Designing an antibody Fv against Emiliania huxleyi peptidylprolyl isomerase

The target is peptidylprolyl isomerase from Emiliania huxleyi: EGDGKTFPSHGDALTVHYTGRLAKSDEVFDNSRERAPFSFTLGAGTVIRGWELGVASMSLGQRATLSISAEAAYGRKGCDQRGNASGTGFIPPNAALIFDVELLDIN

The starting heavy chain (HC) and light chain (LC), each numbered sequentially: VH: EVHLQQSGPELVKPGASVKMSCKTSGYDLLDHAIHWMKQSHGKSLEWIGGILPFNGETTYNQKFKVRATLTVGRSSSTAYMDLRSLTSEDSAVYYCVRLGINPIGAFDVWGAGTTVTVSS VL: DIVLTQSPGSLTVSLGQRATISCRASESVKNISGDLLHWYQQKPGQSPKLLIYRVSNLEFGIPARFNGSGSGTDFALTINPVEADDVATYFCQQNLGLKYTFGGGTKLEIK

Predicted structure:
């Protein structure tokens, strides 16, 4: 579904759309399409390691479903950003996550 | 309790090398980048470099790239910085720092620092 | 590299007053997700502590009297009201991309 040719490299600015769900409950905790595309720098470590590994393997324009273990996500701590308009919402401790990710741009 | 335990102070002569350690606890080392910062007395912070423990990938400030080496020991949950060819200008406090993942995306946990004194 | 210029270099205020610290970036620190500008507090003899991330978000445990604002290249940290515990040096920092820079710091003192 992607172009199969253009892949991210270390240091590239990547732009995605995503929908994140809790694997156990299927509850959506975040959806970038309700806000704006999300950007991050590959290799910086500002995203969970499941994204560092998973998005790096996608080609430009690809949509993929990433199944991410709790260990490669937010781990034992989870993440609570309820009340933050630009935040992730609530991810309980030890939650495996499922992301639907679309790679929109590589710079 | 997330904690970064840094090694003790170093007193060395010009030309020497030091290897500092940063033992992590209270979280999985593989989940976060570890960065190193320099702070000379009374001055601001200067970024040295960072390491991504899950794959060992490093990024350096060009100023330090020739003299600094960042490594991790995954089984010991310890990050290291080896700083070589020291001069008096390297006398400073050196911090190891954890980079928070989104939504934070900032340096959220700091070690107490390792003081390095280079004297002739 | 993106240079961050803080002003003033030092600031003396009375207890209960407002303190405002400026941080100007030499170029935009924004990506499509927002401005990647953060604030740290360093009390005398201590390591820095994260106060505010991504311009205006308070870190856990930071009192609401700390407030961050700004966009693009001009940012501010406001402390209102200033309390004795706020004696510290404050740093802004950006992490757009893989090269990280800090402002020169602003020392806050109480008269």
């Amino acid at each position: 579904e992607g172009d199969g040719k253009t892949f991210p490299s270390h240091g590239d600015a990547l732009t995605v759309h995503y929908t994140g769900r809790l694997a156990k409950s299927d509850e959506v905790f975040d959806n970038s399409r309700e806000r704006a595309p999300f950007s991050f720098t590959l290799g910086a470590g500002t995203v969970i390691r499941g994204w560092e590994l998973g998005v790096a393997s996608m080609s430009l324009g690809q949509r993929a479903t990433l199944s991410i273990s709790a260990e490669a996500a937010y781990g034992r701590k989870g993440c609570d950003q309820r009340g933050n308009a630009s935040g992730t919402g609530f991810i309980p401790p030890n939650a495996a996550l499922i992301f639907d990710v679309e790679l929109l741009d590589i710079n | 309790e997330v904690h970064l335990q840094q090694s003790g102070p170093e007193l060395v002569k010009p030309g020497a090398s030091v290897k500092m350690s940063c033992k992590t606890s209270g979280y999985d080392l593989l989940d976060h980048a570890i960065h190193w910062m320099k702070q000379s007395h009374g001055k601001s912070l200067e970024w040295i470099g960072g390491i991504l423990p899950f794959n060992g990938e490093t990024t350096y400030n060009q100023k330090f790239k020739v003299r600094a080496t960042l490594t991790v020991g995954r089984s010991s949950s310890t990050a290291y910085m080896d700083l070589r060819s020291l001069t008096s200008e390297d006398s400073a406090v050196y911090y190891c720092v954890r980079l928070g993942i989104n939504p934070i995306g900032a340096f959220d946990v700091w070690g107490a620092g390792t003081t390095v004194t280079v004297s002739s | 590299d993106i240079v961050l210029t803080q002003s003033p270099g030092s600031l003396t205020v009375s207890l209960g007053q407002r303190a405002t610290i400026s941080c100007r970036a030499s170029e935009s620190v924004k990506n499509i997700s927002g401005d990647l500008l953060h604030w740290y507090q360093q009390k005398p003899g201590q390591s820095p502590k994260l106060l505010i991330y991504r311009v205006s978000n308070l870190e856990f445990g930071i009192p609401a009297r700390f407030n961050g604002s700004g966009s693009g290249t001009d940012f501010a940290l406001t402390i209102n009201p200033v309390e004795a515990d706020d004696v510290a040096t404050y740093f802004c920092q950006q992490n757009l991309g893989l090269k990280y820079t800090f402002g020169g710091g602003t020392k806050l003192e109480i008269k």

All structures and binding changes here are computed, not measured.

Given HC Asn102→Gly/LC Leu36→Ile, the first variant is expected to bind far less well than the starting design, our initial template. HC Asn102, in CDR-H3, rests against target Phe38 and forms a backbone hydrogen bond with target Thr46, while LC Leu36 has no steady contact. The variant has no reliably modelled placement. Glycine may loosen the loop, but either swap could be responsible.

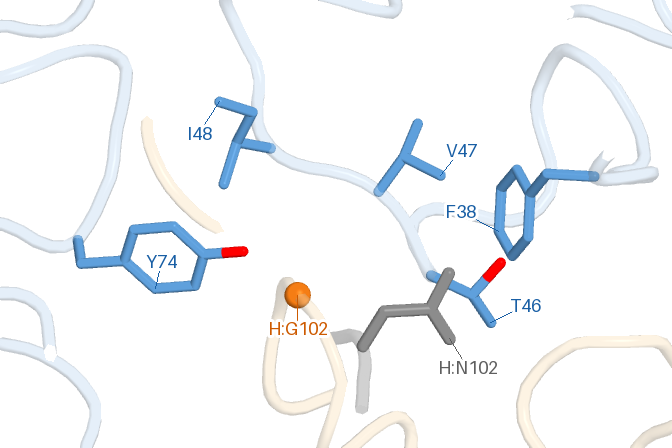
HC Asn102→Gly near target Phe38, Thr46 and Tyr74, with the old side chain gray, the new one orange and the target blue. In every panel, a dashed line is a polar contact in that particular model; the text goes by what most predictions agree on, which may be fewer bonds.

In trial 2, HC Ile101→Ser/LC Ile32→Asn is likely to bind much less avidly than the template. HC Ile101 lies against target Thr46 and Tyr74, and LC Ile32, in CDR-L1, against target Pro37 and Ser39. With both made polar, the complex cannot be modelled with confidence, plausibly because too much hydrophobic contact is gone.

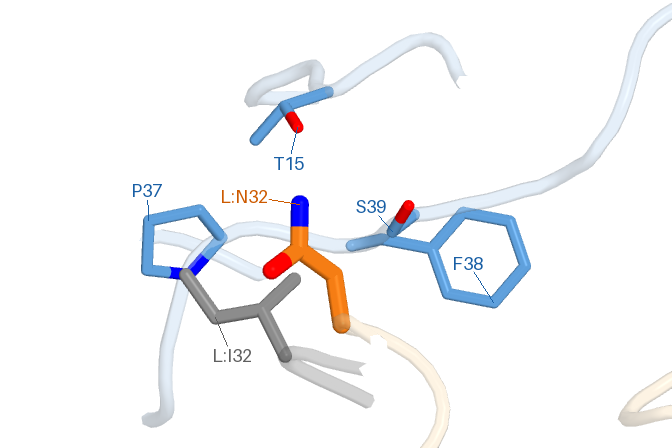
LC Ile32→Asn, overlaid on the template's pose, beside target Pro37, Phe38 and Ser39.

Binding by trial 3, HC Phe54→Ser, is predicted to trail the template's. This CDR-H2 phenyl ring covers Arg49, Glu52 and Leu53 on a target helix, whereas serine only grazes Arg49. A new hydrogen bond from LC Tyr53 to target Asn84 does not compensate, which suggests that the helix needs a broad nonpolar partner.

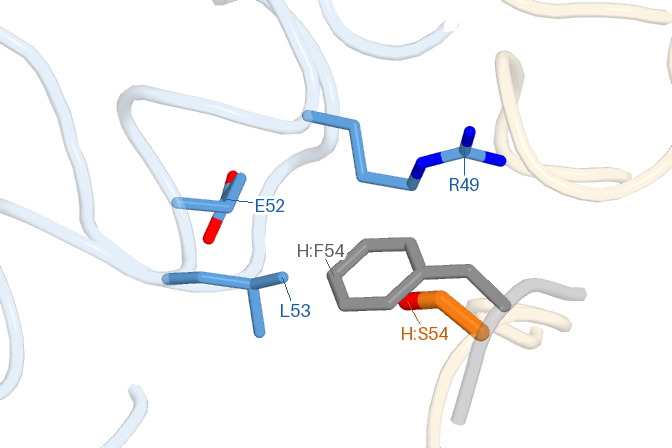
HC Phe54→Ser with target Arg49, Glu52 and Leu53.

With HC Phe54→Asn/LC Gly97→Leu, trial 4 is expected to fall far short of the template. The ring over the helix gives way to an amide, and a bulky side chain appears in CDR-L3, where glycine just brushes target Thr41. No dependable binding arrangement emerges, and the two effects cannot be separated.

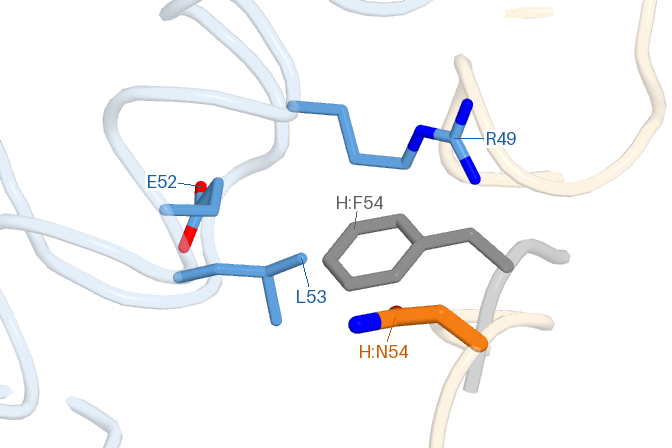
HC Phe54→Asn with target Arg49, Glu52 and Leu53.

Trial 5, HC Phe54→Trp/LC Gly97→Val, is likely to bind far more weakly than the template. Tryptophan keeps an aromatic ring at HC 54, yet the variant's placement is uncertain. The larger ring may not fit the helix, or valine may distort a loop that relies on glycine's flexibility.

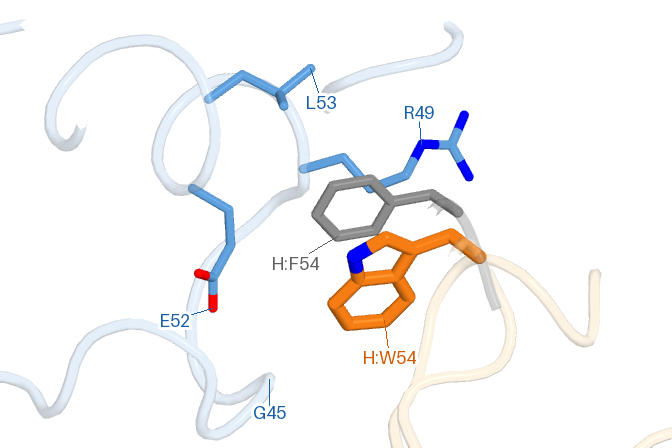
HC Phe54→Trp with target Gly45, Arg49, Glu52 and Leu53.

Predicted binding for trial 6, HC Pro103→Leu/LC Ile32→Ser, lags far behind the template's. HC Pro103 sits against target Gln81 and probably stiffens CDR-H3, while serine at LC 32 offers little to cover target Pro37. Either loss could explain why no convincing complex is obtained.

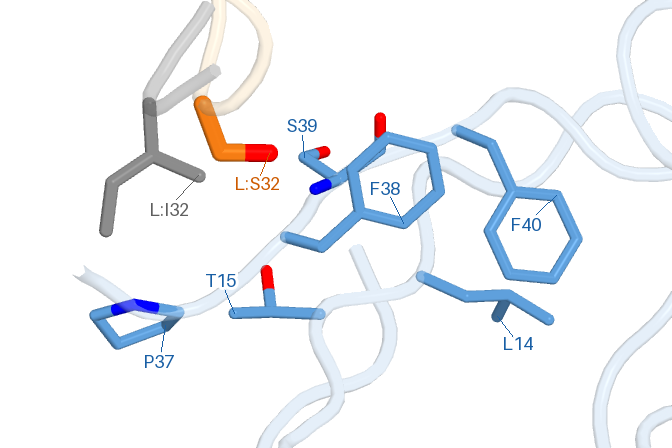
LC Ile32→Ser, overlaid on the template's pose, near target Thr15, Pro37 and Ser39.

Given HC His32→Asn, trial 7 is expected to surpass the template in binding. Neither residue at this CDR-H1 position touches the target consistently, so contacts do not explain the gain, although an effect on loop shape is possible. This variant becomes the template.

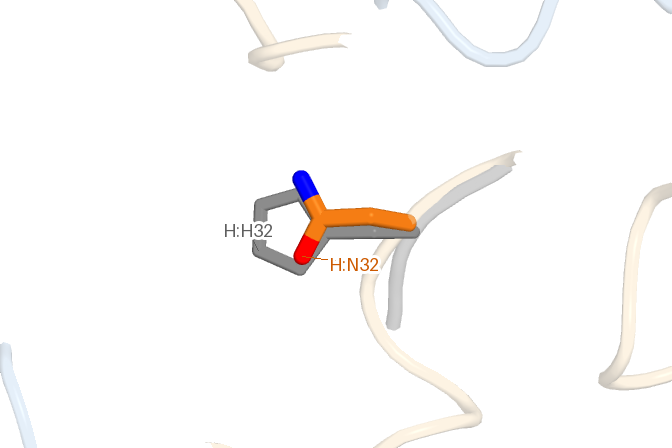
HC His32→Asn, with no target residue near enough to draw.

Trial 8, HC Ala33→Val/HC Leu99→Ala, is likely to bind much less tightly than the new template. HC Ala33 skims target Ala44 and Gly45, and HC Leu99 presses against Thr46 in the same target loop. The variant finds no reliable fit. Valine may crowd the loop, or alanine may leave a gap beside it.

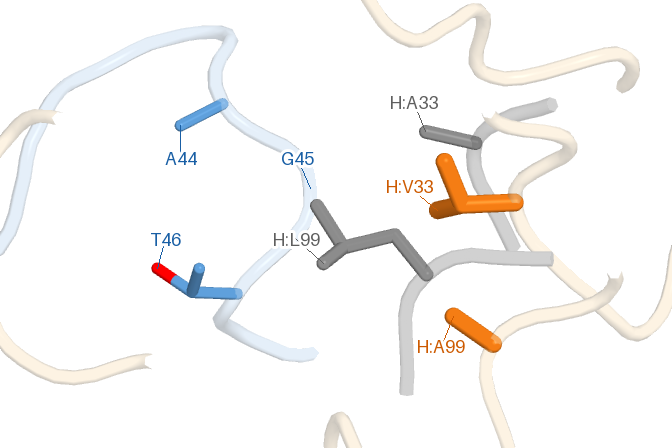
HC Ala33→Val/HC Leu99→Ala beside target Ala44, Gly45 and Thr46.

Binding by trial 9, LC Ile32→Thr, is modelled as weaker than the template's. Isoleucine lies across target Pro37, Phe38 and Ser39. Threonine instead hydrogen-bonds to Ser39 and the Pro37 backbone, and elsewhere HC Arg98 is no longer close to the like-charged target Lys77. Both changes look helpful, but polar groups must shed water to pair up, and nonpolar coverage seems worth more here. The earlier asparagine and serine variants fit that reading.

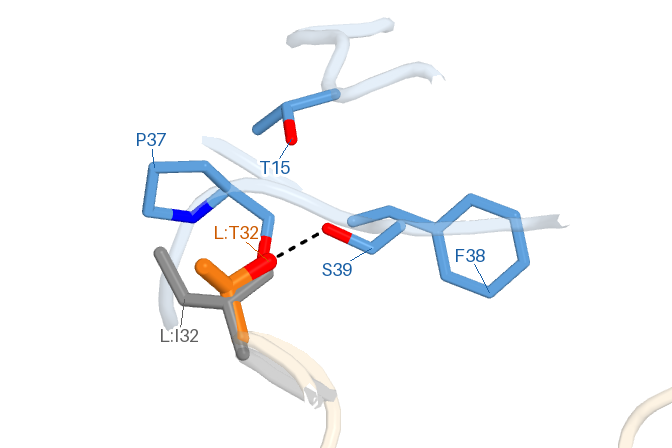
LC Ile32→Thr with target Thr15, Pro37, Phe38 and Ser39.

With HC Leu99→Glu, trial 10 is expected to fall well below the template in binding. A carboxylate replaces the leucine against target Thr46, and this swap alone leaves the complex poorly defined. Burying a charge is costly, and together with the alanine variant this suggests a need for hydrophobic bulk.

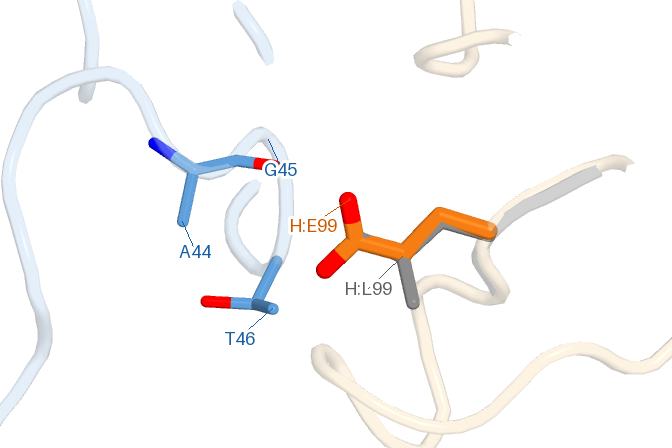
HC Leu99→Glu, overlaid on the template's pose, near target Ala44, Gly45 and Thr46.

Trial 11, HC Leu52→Ile/LC Gly97→Gln, is likely to bind far less avidly than the template. HC Leu52, in CDR-H2, nestles against target Gly43, and isoleucine moves its branch closer to the backbone. That may spoil a close fit, but LC Gly97 is also replaced, so the absence of a trustworthy complex cannot be pinned on either swap.

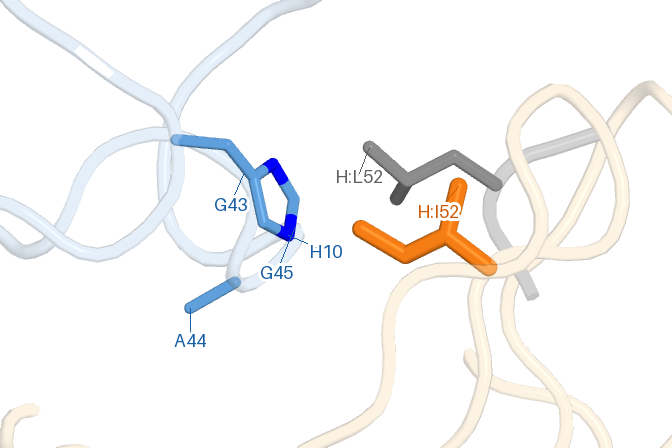
HC Leu52→Ile with target His10, Gly43, Ala44 and Gly45.

Binding by trial 12, LC Ser33→Phe, is predicted to trail the template's by a wide margin. Serine tucks against target Phe38 and hydrogen-bonds to the backbone of target Ser39, on a strand. Phenylalanine has no hydroxyl and is probably too large for the spot, and the variant cannot be placed with confidence.

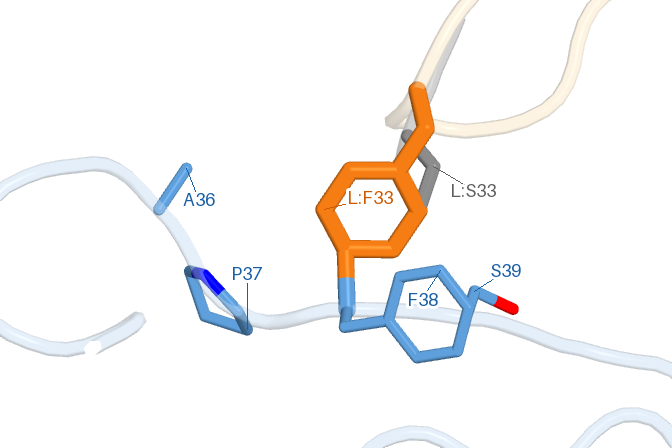
LC Ser33→Phe with target Ala36, Pro37, Phe38 and Ser39.

Given HC Gly105→Gln/LC Asn95→Thr, trial 13 is expected to outdo the template in binding. HC Gly105, in CDR-H3, hardly reaches target Thr46, whereas glutamine settles against it. LC 95, in CDR-L3, has no steady contact before or after. Elsewhere, LC Arg54 gains a hydrogen bond to target Ser86, and HC Arg98 is no longer near target Lys77. Fuller contact with Thr46 is a plausible cause, though neither swap is tested alone. Both enter the template.

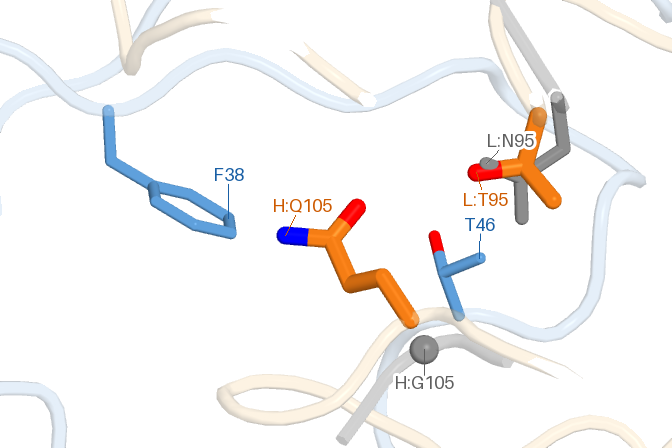
HC Gly105→Gln/LC Asn95→Thr, shown with target Phe38 and Thr46.

Trial 14, HC Leu30→Ala/LC Gly97→Ser, is likely to bind much more weakly than this template. HC Leu30, in CDR-H1, lies along target Arg49 and hydrogen-bonds to it through its backbone, while alanine scarcely reaches it. LC Ser97 loses glycine's light contact with target Thr41 and Ala44. The HC Asp28 salt bridge to target Arg49, the HC Glu57 hydrogen bond to target His10 and the LC Leu98 contact with target Gly11 also disappear, suggesting a wider loosening that either swap could trigger.

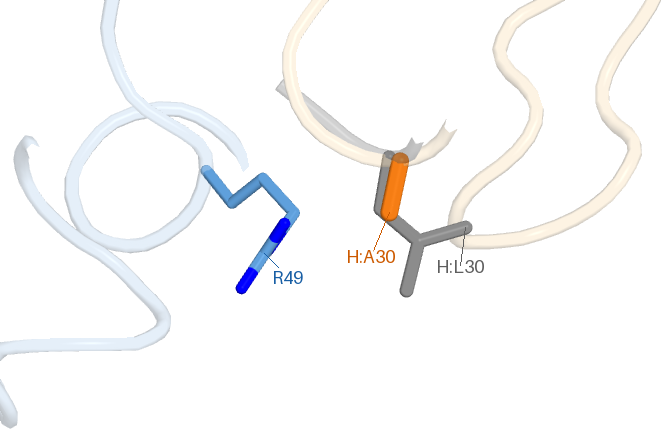
HC Leu30→Ala beside target Arg49.

Predicted binding for trial 15, LC Ser33→Lys/LC Gly97→Phe, falls far below the template's. Lysine gives up serine's hold on target Phe38 and Ser39 and only brushes Ala36 and Pro37, again suggesting that a large residue does not fit. LC Phe97 reaches target Ala13, but its neighbor LC Leu98 leaves target Gly11. The links from HC Asp28 to target Arg49 and from LC Arg54 to target Ser86 are lost too.

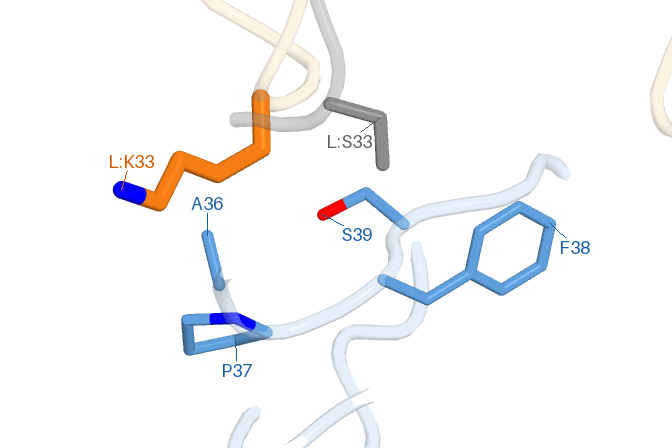
LC Ser33→Lys with target Ala36, Pro37, Phe38 and Ser39.

With HC Asn102→Arg, trial 16 is expected to roughly equal the template in binding. Arginine keeps the contact with target Phe38 and the backbone bond to Thr46. It adds a salt bridge to target Asp30 and hydrogen bonds to target Tyr18 and the Ser86 backbone. However, it approaches the positive target Arg35, and LC Arg54 loses its bond to Ser86. Gains and costs may cancel, and the template stays.

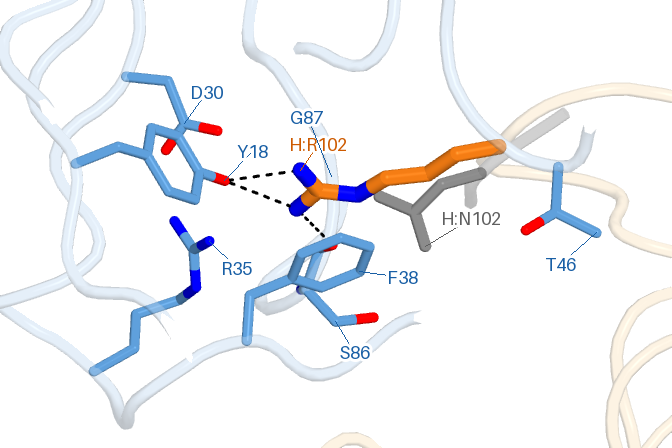
HC Asn102→Arg among target Tyr18, Asp30, Arg35, Phe38, Thr46 and Ser86.

Trial 17, HC Glu57→Ile, is likely to bind about as well as the template. This CDR-H2 glutamate both touches and hydrogen-bonds to target His10, whereas isoleucine only touches it. The LC Arg54 bond to target Ser86 also goes. Neither hydrogen bond appears essential, and the swap is not kept.

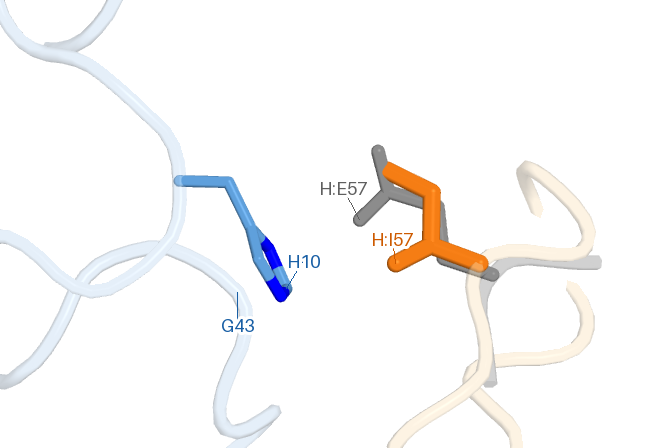
HC Glu57→Ile with target His10 and Gly43.

Binding by trial 18, HC Asp31→Ser/HC Asn102→Arg, is predicted to surpass the template's. HC Ser31, in CDR-H1, gives up aspartate's salt bridge to target Arg49 and lightly touches target Glu71. HC Arg102 again engages target Tyr18, Asp30, Phe38 and Thr46, still near Arg35, and now also lies against Tyr18 and hydrogen-bonds through its backbone to Tyr74. Since arginine alone makes little difference, serine appears to tip the balance, at least in this pairing. Removing a negative charge near Glu71 may help, while HC Asp28 still pairs with Arg49. Both swaps are kept.

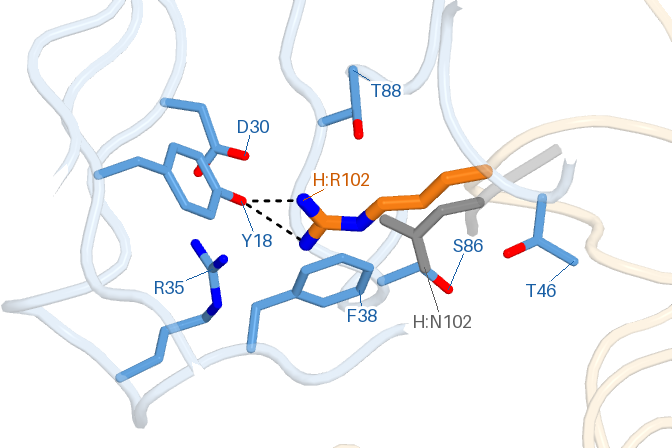
HC Asn102→Arg among target Tyr18, Asp30, Arg35, Phe38, Thr46 and Thr88.

This variant is the best overall, with a confidently modelled interface and far better predicted binding than the starting design. It carries HC Asp31→Ser/HC His32→Asn/HC Asn102→Arg/HC Gly105→Gln/LC Asn95→Thr.

Its sequence is: VH: EVHLQQSGPELVKPGASVKMSCKTSGYDLLSNAIHWMKQSHGKSLEWIGGILPFNGETTYNQKFKVRATLTVGRSSSTAYMDLRSLTSEDSAVYYCVRLGIRPIQAFDVWGAGTTVTVSS VL: DIVLTQSPGSLTVSLGQRATISCRASESVKNISGDLLHWYQQKPGQSPKLLIYRVSNLEFGIPARFNGSGSGTDFALTINPVEADDVATYFCQQTLGLKYTFGGGTKLEIK

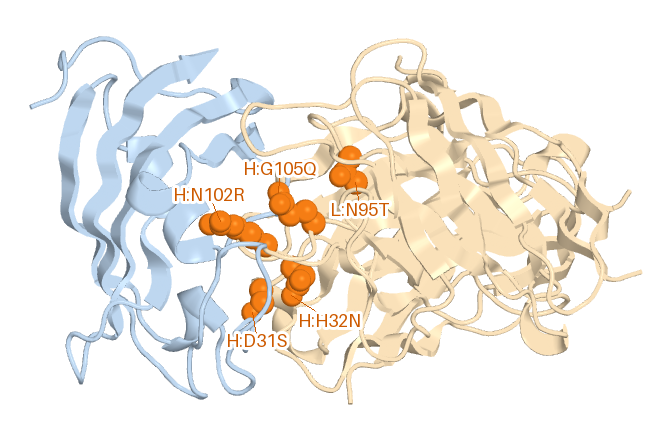
The whole final complex, with the target pale blue, the binder pale orange and side chains that differ from the start as orange spheres.

The predictions favor a binder that surrounds target Thr46 with HC Leu99, Ile101 and Gln105 and pairs with its backbone through HC 102. On the target helix, they favor HC Phe54 across Arg49, Glu52 and Leu53, with HC Leu30 and Asp28 also holding Arg49. Along target Pro37 to Ser39, they favor a hydrophobic residue at LC 32 and a small hydrogen-bonding one at LC 33. Arginine at HC 102 can reach target Tyr18 and Asp30, but improves predicted binding only alongside HC Ser31. Asparagine is preferred to histidine at HC 32 for reasons the contacts do not reveal, and HC 57 accepts either glutamate or isoleucine.

The predictions disfavor serine at HC 54, threonine at LC 32, a negative charge at HC 99 and bulk at LC 33. HC Leu52, HC Pro103 and LC Gly97 are also safest left alone, though they are only ever changed alongside another residue. Above all, the modelled interface favors keeping close nonpolar contacts, and extra hydrogen bonds do not reliably make up for losing them.